Side-chain chemistry of a nanobody against an Arabidopsis FAD-binding domain

This site asks a binder to deal with charge and grease side by side. Its strands and loops display lysines and arginines next to valines, a tyrosine and a histidine. Covering nonpolar surface is generally favorable, but covering a charged or polar group strips away water that a partner must replace. The target is the FAD-binding FR-type domain of probable respiratory burst oxidase homolog protein I from Arabidopsis thaliana, and the binder is a 119-residue nanobody.

Target sequence: SRLYTVEICKVVIYPGNVVVLRMSKPTSFDYKSGQYVFVQCPSVSKFEWHPFSITSSPGDDYLSIHIRQRGDWTEGIKKAFSVVCHAPEAGKSGLLRADVPNQRSFPELLIDGPYGAPAQD

Starting nanobody: QVQLQESGGGLVQPGGSLRLSCAASGFYFSFYEMSWVRQAPGEGREWVSTIYPGTGQTYYADSVKGRFTIARDNVKNTLYLLMDSLKSDDTAVYYCAREDGSPTPQYYWGQGTQVTVSS

The predicted pose of the binder on its target:
């Protein structure tokens, strides 16, 4: 009932092996600050779900999560999304990114949620 | 519309400190990730740091990590960059930036503030 397939809108890979994903917010998806989702990426694992805090604001028309590489699954995530990134021509940053709305080049993501108590203001 | 105004640059000795500010208007500041980008003479623009809305996650280029701190004040609609242990390599014009998130991002930029590190 709370399972959504989402479209990836933006990927940034920061120094320190953090993948930031921005995805379309499903029209029925409603959450509060401090809540989290479980994420599955079928091209990385057909079975594993991993929890990540929602890092966007509830009023945004998108969702975002920040995935730090800590093990095999998150390494798989970084590899899967790195393949579709382009280095920006912004000098020496070395920042990998891809902003490809409505493209099918990104791996598919499924999300389940929201879960958790709202954050205290 | 979107306006970004940087201030706080100046001439400083190596090892010194500086705080840059960026006053933002024309958009809901608290909804957007914000960045500092710098441009040294004769070079392209170099990403320095980004701070995200919501949980406030921060990221830094390796060249500034441990020395620079990005911060935001969502009440005052102001972005900050606290720079410590400045080196000559930090000499640049520093820009406050917001991206629009498109595949070919259009940056909203300020006019920049000059930081010069020299003895």
């Amino acid at each position: 009932s709370r399972l959504y397939t989402v479209e990836i809108c933006k990927v940034v890979i920061y120094p320190g092996n953090v993948v930031v994903l921005r995805m379309s917010k499903p029209t029925s998806f409603d959450y509060k600050s401090g809540q989290y989702v479980f994420v599955q990426c079928p091209s990385v694992s057909k079975f594993e779900w991993h929890p990540f805090s929602i890092t966007s604001s509830p009023g945004d028309d998108y969702l975002s999560i920040h995935i730090r590489q800590r093990g095999d699954w998150t390494e798989g995530i970084k590899k899967a999304f790195s393949v579709v990134c382009h280095a920006p021509e912004a000098g020496k940053s070395g920042l990998l990114r891809a902003d490809v709305p409505n493209q099918r080049s990104f791996p598919e993501l499924l999300i389940d949620g929201p879960y958790g108590a709202p954050a205290q203001d | 519309q979107v306006q970004l105004q940087e201030s706080g640059g100046g001439l400083v000795q190596p090892g010194g400190s500086l705080r840059l500010s960026c006053a933002a208007s024309g958009f809901y500041f608290s909804f957007y990730e914000m960045s500092w980008v710098r441009q040294a003479p004769g070079e392209g623009r170099e990403w320095v740091s980004t701070i995200y809305p919501g949980t406030g996650q921060t990221y830094y280029a390796d060249s500034v990590k441990g020395r620079f701190t990005i911060a935001r004040d969502n009440v005052k609609n102001t972005l900050y960059l606290l720079m410590d242990s400045l080196k000559s390599d930090d000499t640049a014009v520093y820009y406050c930036a917001r991206e629009d998130g498109s595949p070919t991002p259009q940056y909203y930029w300020g006019q920049g503030t000059q930081v010069t590190v020299s003895s």

Residues are numbered sequentially along each chain, not by an antibody convention. All structures and binding outcomes here are computer predictions based on how a model rates the interface, and none is measured.

In the starting design, the nanobody uses both its variable loops (CDR1 to CDR3) and its framework. Framework W47 lies against target Y14, P15, S93 and L95, and framework E43 forms a salt bridge with target K92. Every mutation below is in the nanobody, and each is made on, and compared with, the best design so far.

Variant 1. Y59Q, in CDR2, is predicted to bind far worse. The original tyrosine rests against target Y14, V18, V20 and H66, all on strands, and hydrogen-bonds to H66. With glutamine, the model finds no reliable placement for the nanobody, so new contacts cannot be read. Glutamine can form hydrogen bonds but has no ring, which suggests that polarity alone is not enough here.

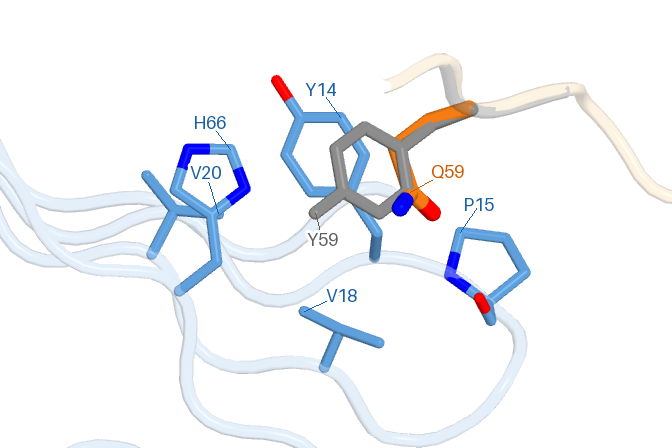
Y59Q laid onto the earlier design's pose, with the old side chain in gray, the new one in orange, and target Y14, P15, V18, V20 and H66 in blue. These views use one predicted model apiece and draw its polar contacts as dashes; the text counts only contacts that most of the models share.

Variant 2. Y59V is strongly disfavored by the calculation, and the docking becomes uncertain. Valine is nonpolar, like target V18 and V20, but it is short and branches close to the backbone. It probably cannot span the surface that tyrosine covers, and its side chain offers target H66 no hydrogen bond.

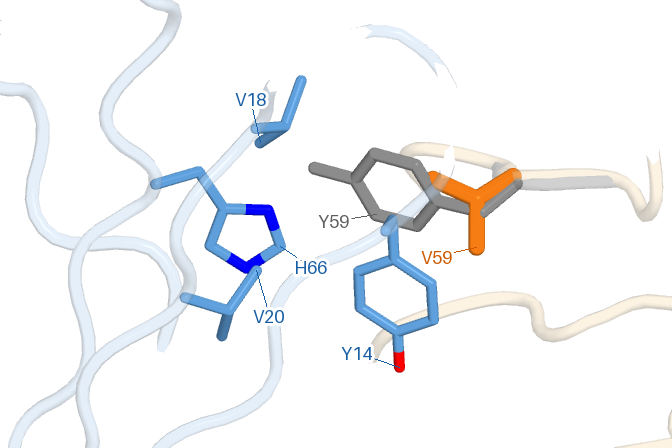
Y59V superimposed on the earlier pose, with target Y14, V18, V20 and H66.

Variant 3. Y52V, also in CDR2, is predicted to bind worse. This tyrosine hydrogen-bonds to target Y14 and lies against Y14, V20 and H66, sharing a patch with nanobody Y59. The variant has no dependable pose, but losing both the ring and the hydroxyl is a plausible cause.

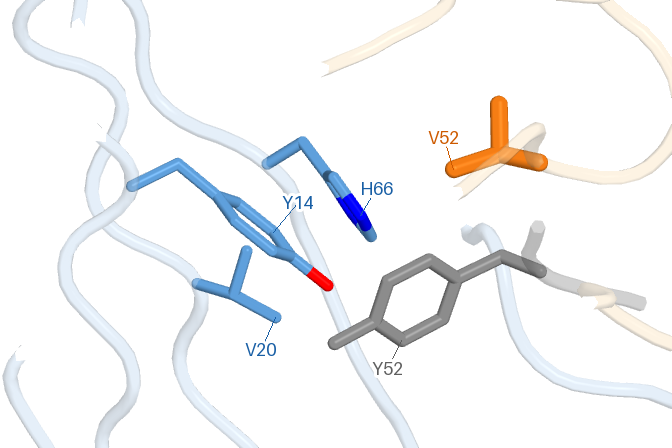
Y52V beside target Y14, V20 and H66.

Variant 4. The calculation strongly disfavors Y59M. Methionine is longer than valine and can bend to fit a nonpolar surface, yet no trustworthy complex emerges. A flexible chain seems a poor substitute for a flat, rigid ring against target Y14 and H66.

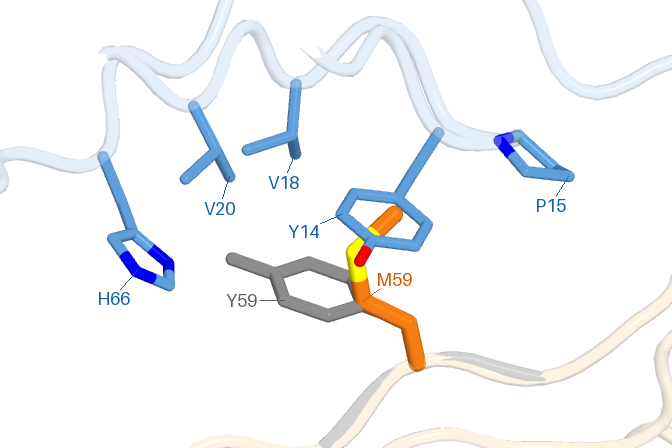
Y59M laid onto the earlier pose, with target Y14, P15, V18, V20 and H66.

Variant 5. With Y59L, predicted binding is far worse. Leucine supplies hydrophobic bulk without the aromatic face or hydroxyl that tyrosine presents to the target strands, and the nanobody's placement is again unsettled. Hydrophobicity alone does not appear to satisfy this position.

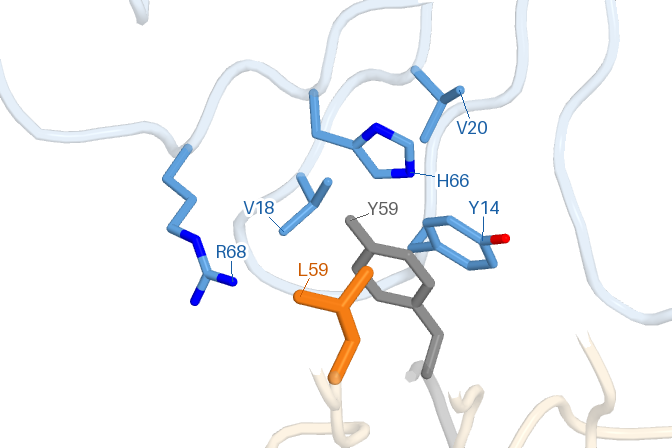
Y59L among target Y14, V18, V20, H66 and R68.

Variant 6. Y59F is predicted to bind worse, though the drop is smaller than for the other replacements here. Phenylalanine keeps the ring and removes only the hydroxyl, the group able to hydrogen-bond to target H66. Its pose is also uncertain, but the series suggests that both ring and hydroxyl contribute. The nanobody keeps Y59.

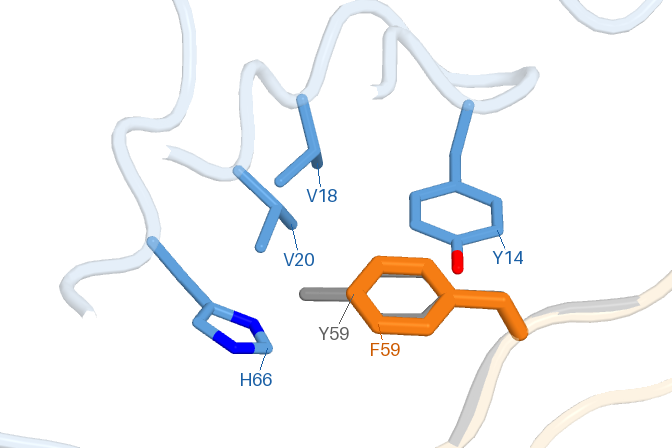
Y59F overlaid on the earlier pose, with target Y14, V18, V20 and H66.

Variant 7. Q57N, in CDR2, is disfavored by the calculation. Glutamine leans on target H66, and asparagine carries the same amide on a chain one carbon shorter. Lost reach may be the reason, although there is no reliable complex in which to check it. The starting design remains the best design so far.

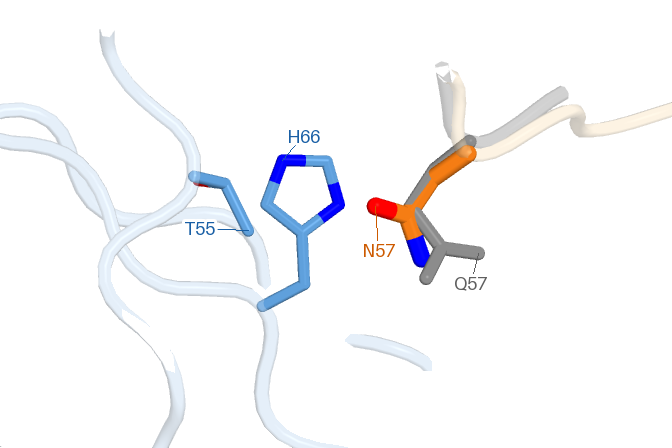
Q57N near target T55 and H66.

Variant 8. S102G, in CDR3, is predicted to bind better. Serine only grazes target D99, and glycine makes no lasting contact of its own. The differences appear elsewhere: nanobody A61 now meets target S93 and nanobody D62 meets target P15, while nanobody Y59 loses touch with target V20. Glycine allows backbone angles that other residues resist, so it may let the loop relax and the nanobody settle differently. This mutation is carried forward.

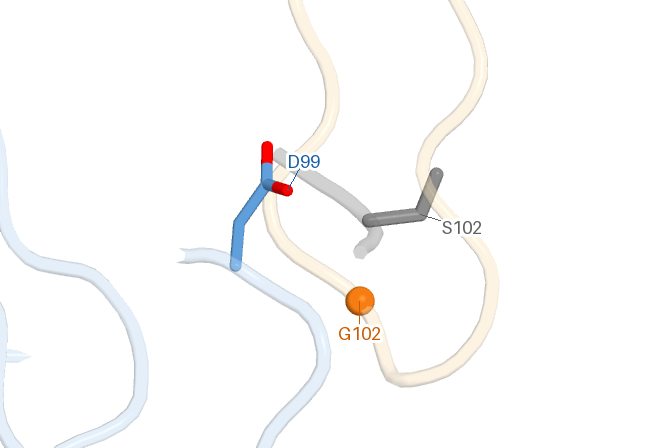
S102G near target D99.

Variant 9. E33T, in CDR1, is strongly disfavored by the calculation. The glutamate forms salt bridges with target K10 and R22, both on strands. Threonine is shorter and neutral, and the model cannot place this variant with confidence. The likely cost is the loss of a negative charge facing a positive patch.

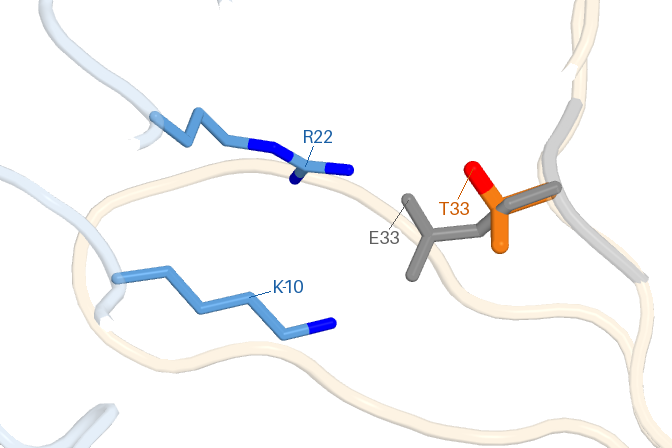
E33T laid onto the earlier pose, with target K10 and R22.

Variant 10. P53A, in CDR2, is predicted to bind far worse. Proline merely brushes target T55 and S57, and the alanine variant has no settled pose, so the contacts do not explain the result. Because proline restricts the backbone, it may hold the loop in a shape that presents nanobody Y52 and Y59.

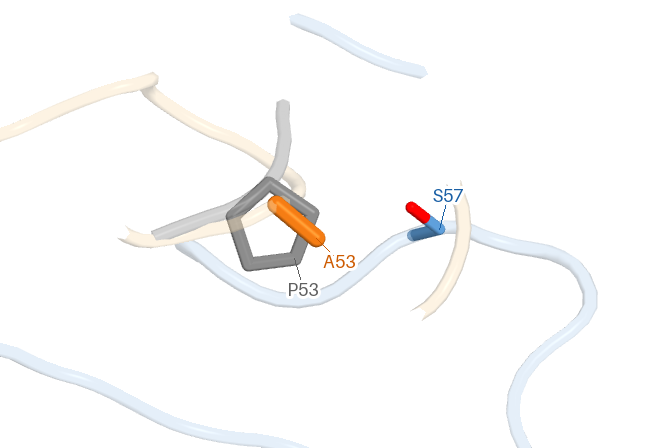
P53A superimposed on the earlier pose, near target S57.

Variant 11. For E99Q, in CDR3, the prediction is far worse binding. The glutamate pairs with target K10 and R97, whereas the glutamine variant yields no dependable arrangement. The two side chains have nearly the same size and shape, so this comparison points fairly directly to the importance of the charge.

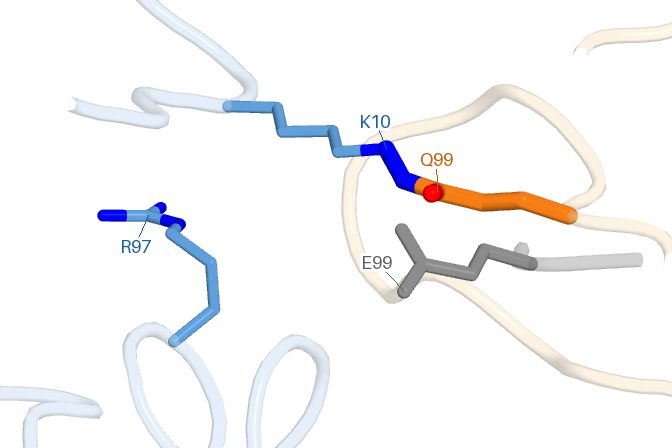
E99Q with target K10 and R97.

Variant 12. P105F, in CDR3, is strongly favored by the calculation. Proline touches only target D99. Phenylalanine lies against target K10, V12, R97, A98 and D99, and its backbone hydrogen-bonds to D99. The ring probably benefits from covering the valine and the hydrocarbon stems of lysine and arginine, and replacing proline also frees a backbone NH. Other contacts shift too. Nanobody E99 trades its salt bridge with target R97 for one with R22 and settles against K10, while the backbone of nanobody G102 gains a hydrogen bond to that lysine. Nanobody E33 loses its bridge to target K10, and nanobody Y52 leaves target V20. The gain may reflect this whole rearrangement. With S102G and P105F, this becomes the best design so far.

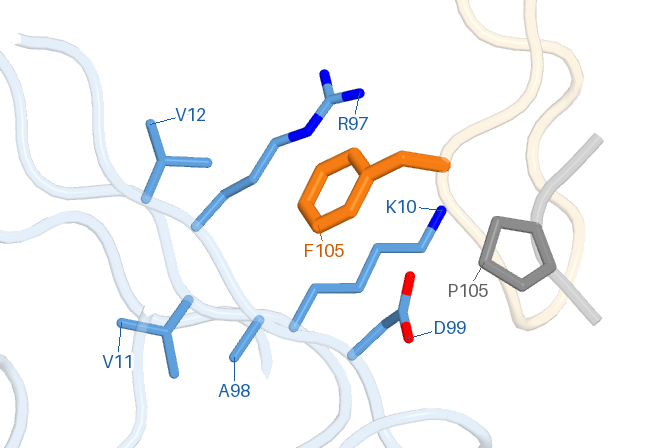
P105F with target K10, V11, V12, R97, A98 and D99.

Variant 13. F105W leaves predicted binding about the same. Tryptophan keeps the contacts with target K10, V12, R97 and D99, including the backbone hydrogen bond to D99. At target A98, it exchanges packing for a hydrogen bond to the backbone. The site seems to accommodate a larger ring without rewarding it, and phenylalanine stays.

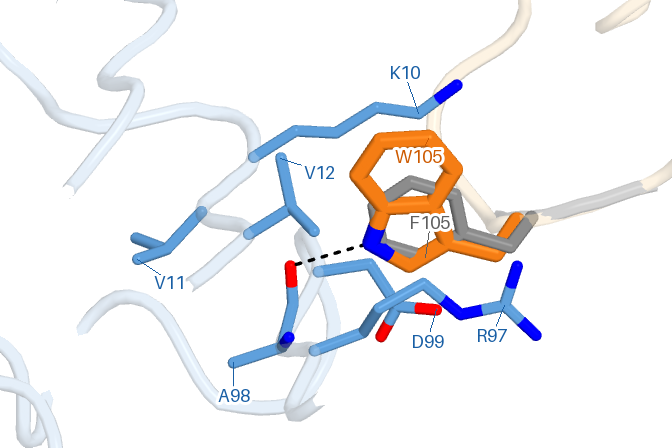
F105W with target K10, V11, V12, R97, A98 and D99.

Variant 14. F105Y is predicted to bind worse. Tyrosine still meets target K10, R97, A98 and D99, but loses the contact with V12 and the backbone hydrogen bond to D99. Backbone hydrogen bonds from nanobody D62 to target S93 and from nanobody T104 to target K10 also disappear, although nanobody Y107 gains packing against target R97. Since tryptophan is tolerated, size alone is an unlikely cause. The hydroxyl at the ring's tip may be poorly accommodated and shift the loop. Phenylalanine is retained.

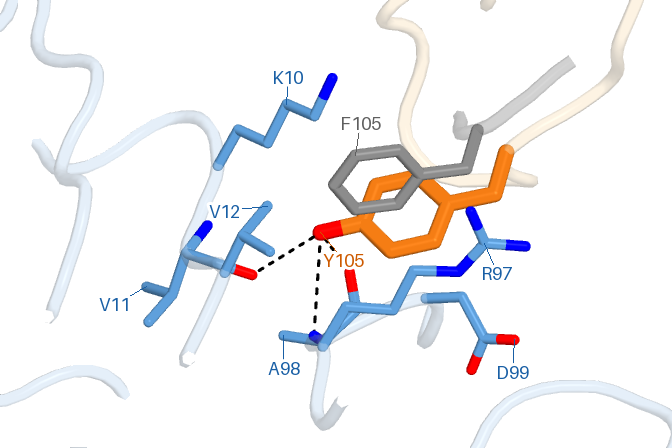
F105Y with target K10, V11, V12, R97, A98 and D99.

Variant 15. The calculation favors F31S, in CDR1. Neither residue makes persistent contact with the target, so the contacts offer no explanation. A small polar side chain may simply suit this part of the loop better than a large nonpolar one. F31S joins S102G and P105F in the best design so far.

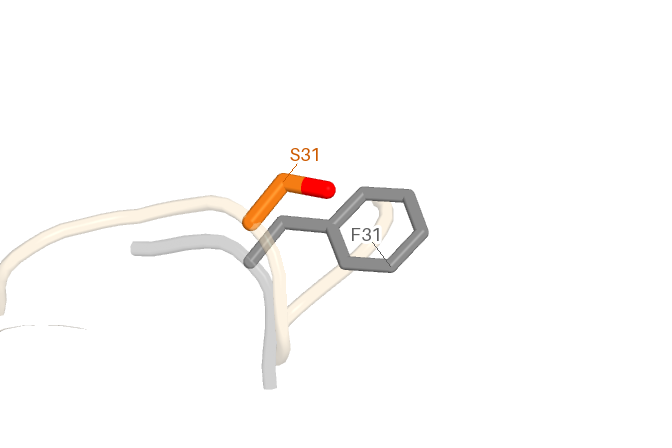
F31S, with no target residue close enough to be drawn.

Variant 16. E33R is predicted to bind far worse. At this stage the glutamate forms a salt bridge with target R22, and arginine would put a positive charge opposite another. No reliable pose results. Repulsion may contribute, but neutral threonine also fares badly here, so the missing carboxylate is the simplest explanation for both.

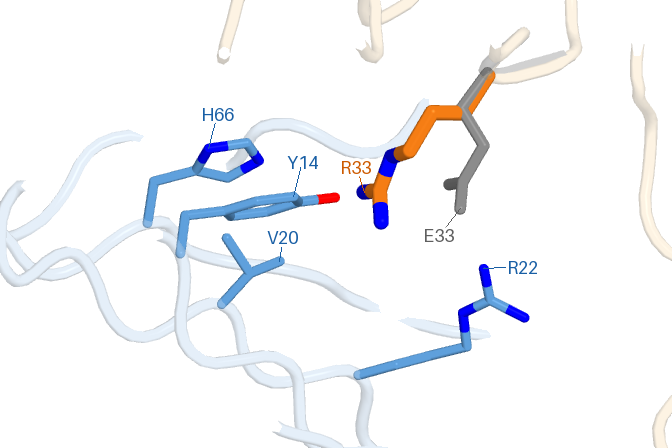
E33R laid onto the earlier pose, with target Y14, V20, R22 and H66.

Variant 17. T104S, in CDR3, makes essentially no difference to predicted binding. Both residues hydrogen-bond through their backbone to target K10, while the packing moves from target D99 to target P101. Threonine's extra methyl group appears dispensable, as might be expected if the backbone does the main work. Threonine is kept.

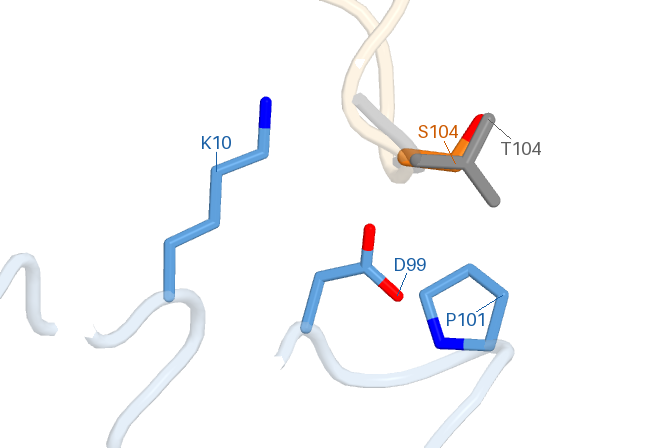
T104S with target K10, D99 and P101.

The best design overall carries F31S, S102G and P105F. It is predicted to bind far better than the starting nanobody, and its interface is modelled with confidence.

Final nanobody: QVQLQESGGGLVQPGGSLRLSCAASGFYFSSYEMSWVRQAPGEGREWVSTIYPGTGQTYYADSVKGRFTIARDNVKNTLYLLMDSLKSDDTAVYYCAREDGGPTFQYYWGQGTQVTVSS

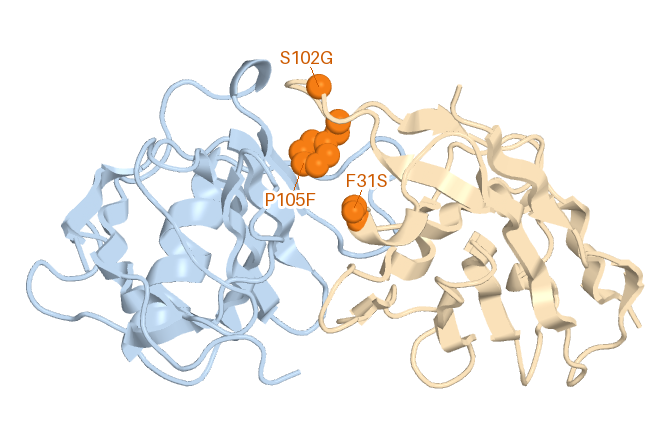
The whole final complex, with the target in pale blue, the nanobody in pale orange, and the side chains that differ from the start as orange spheres.

The predictions favor a binder that answers this target's positive charges with carboxylates and covers its nonpolar surface with rings. In the final complex, nanobody E33 pairs with target R22, and nanobody E99 pairs with target K10 and R22. Tyrosines at nanobody positions 52 and 59 combine packing with hydrogen bonds around target Y14 and H66. At nanobody position 105, phenylalanine or tryptophan suits the surface formed by target K10, V12 and R97 to D99. Framework W47 and E43 keep their contacts in the final design, though no variant tests them.

Among the nanobody's supporting positions, the calculation prefers proline at 53, glutamine at 57, glycine at 102 and serine at 31, and it accepts threonine or serine at 104. It disfavors removing the negative charge at 33 or 99, replacing either CDR2 tyrosine at 52 or 59 with a nonaromatic side chain, and treating phenylalanine and tyrosine as interchangeable: the hydroxyl is predicted to help at 59 and to hurt at 105.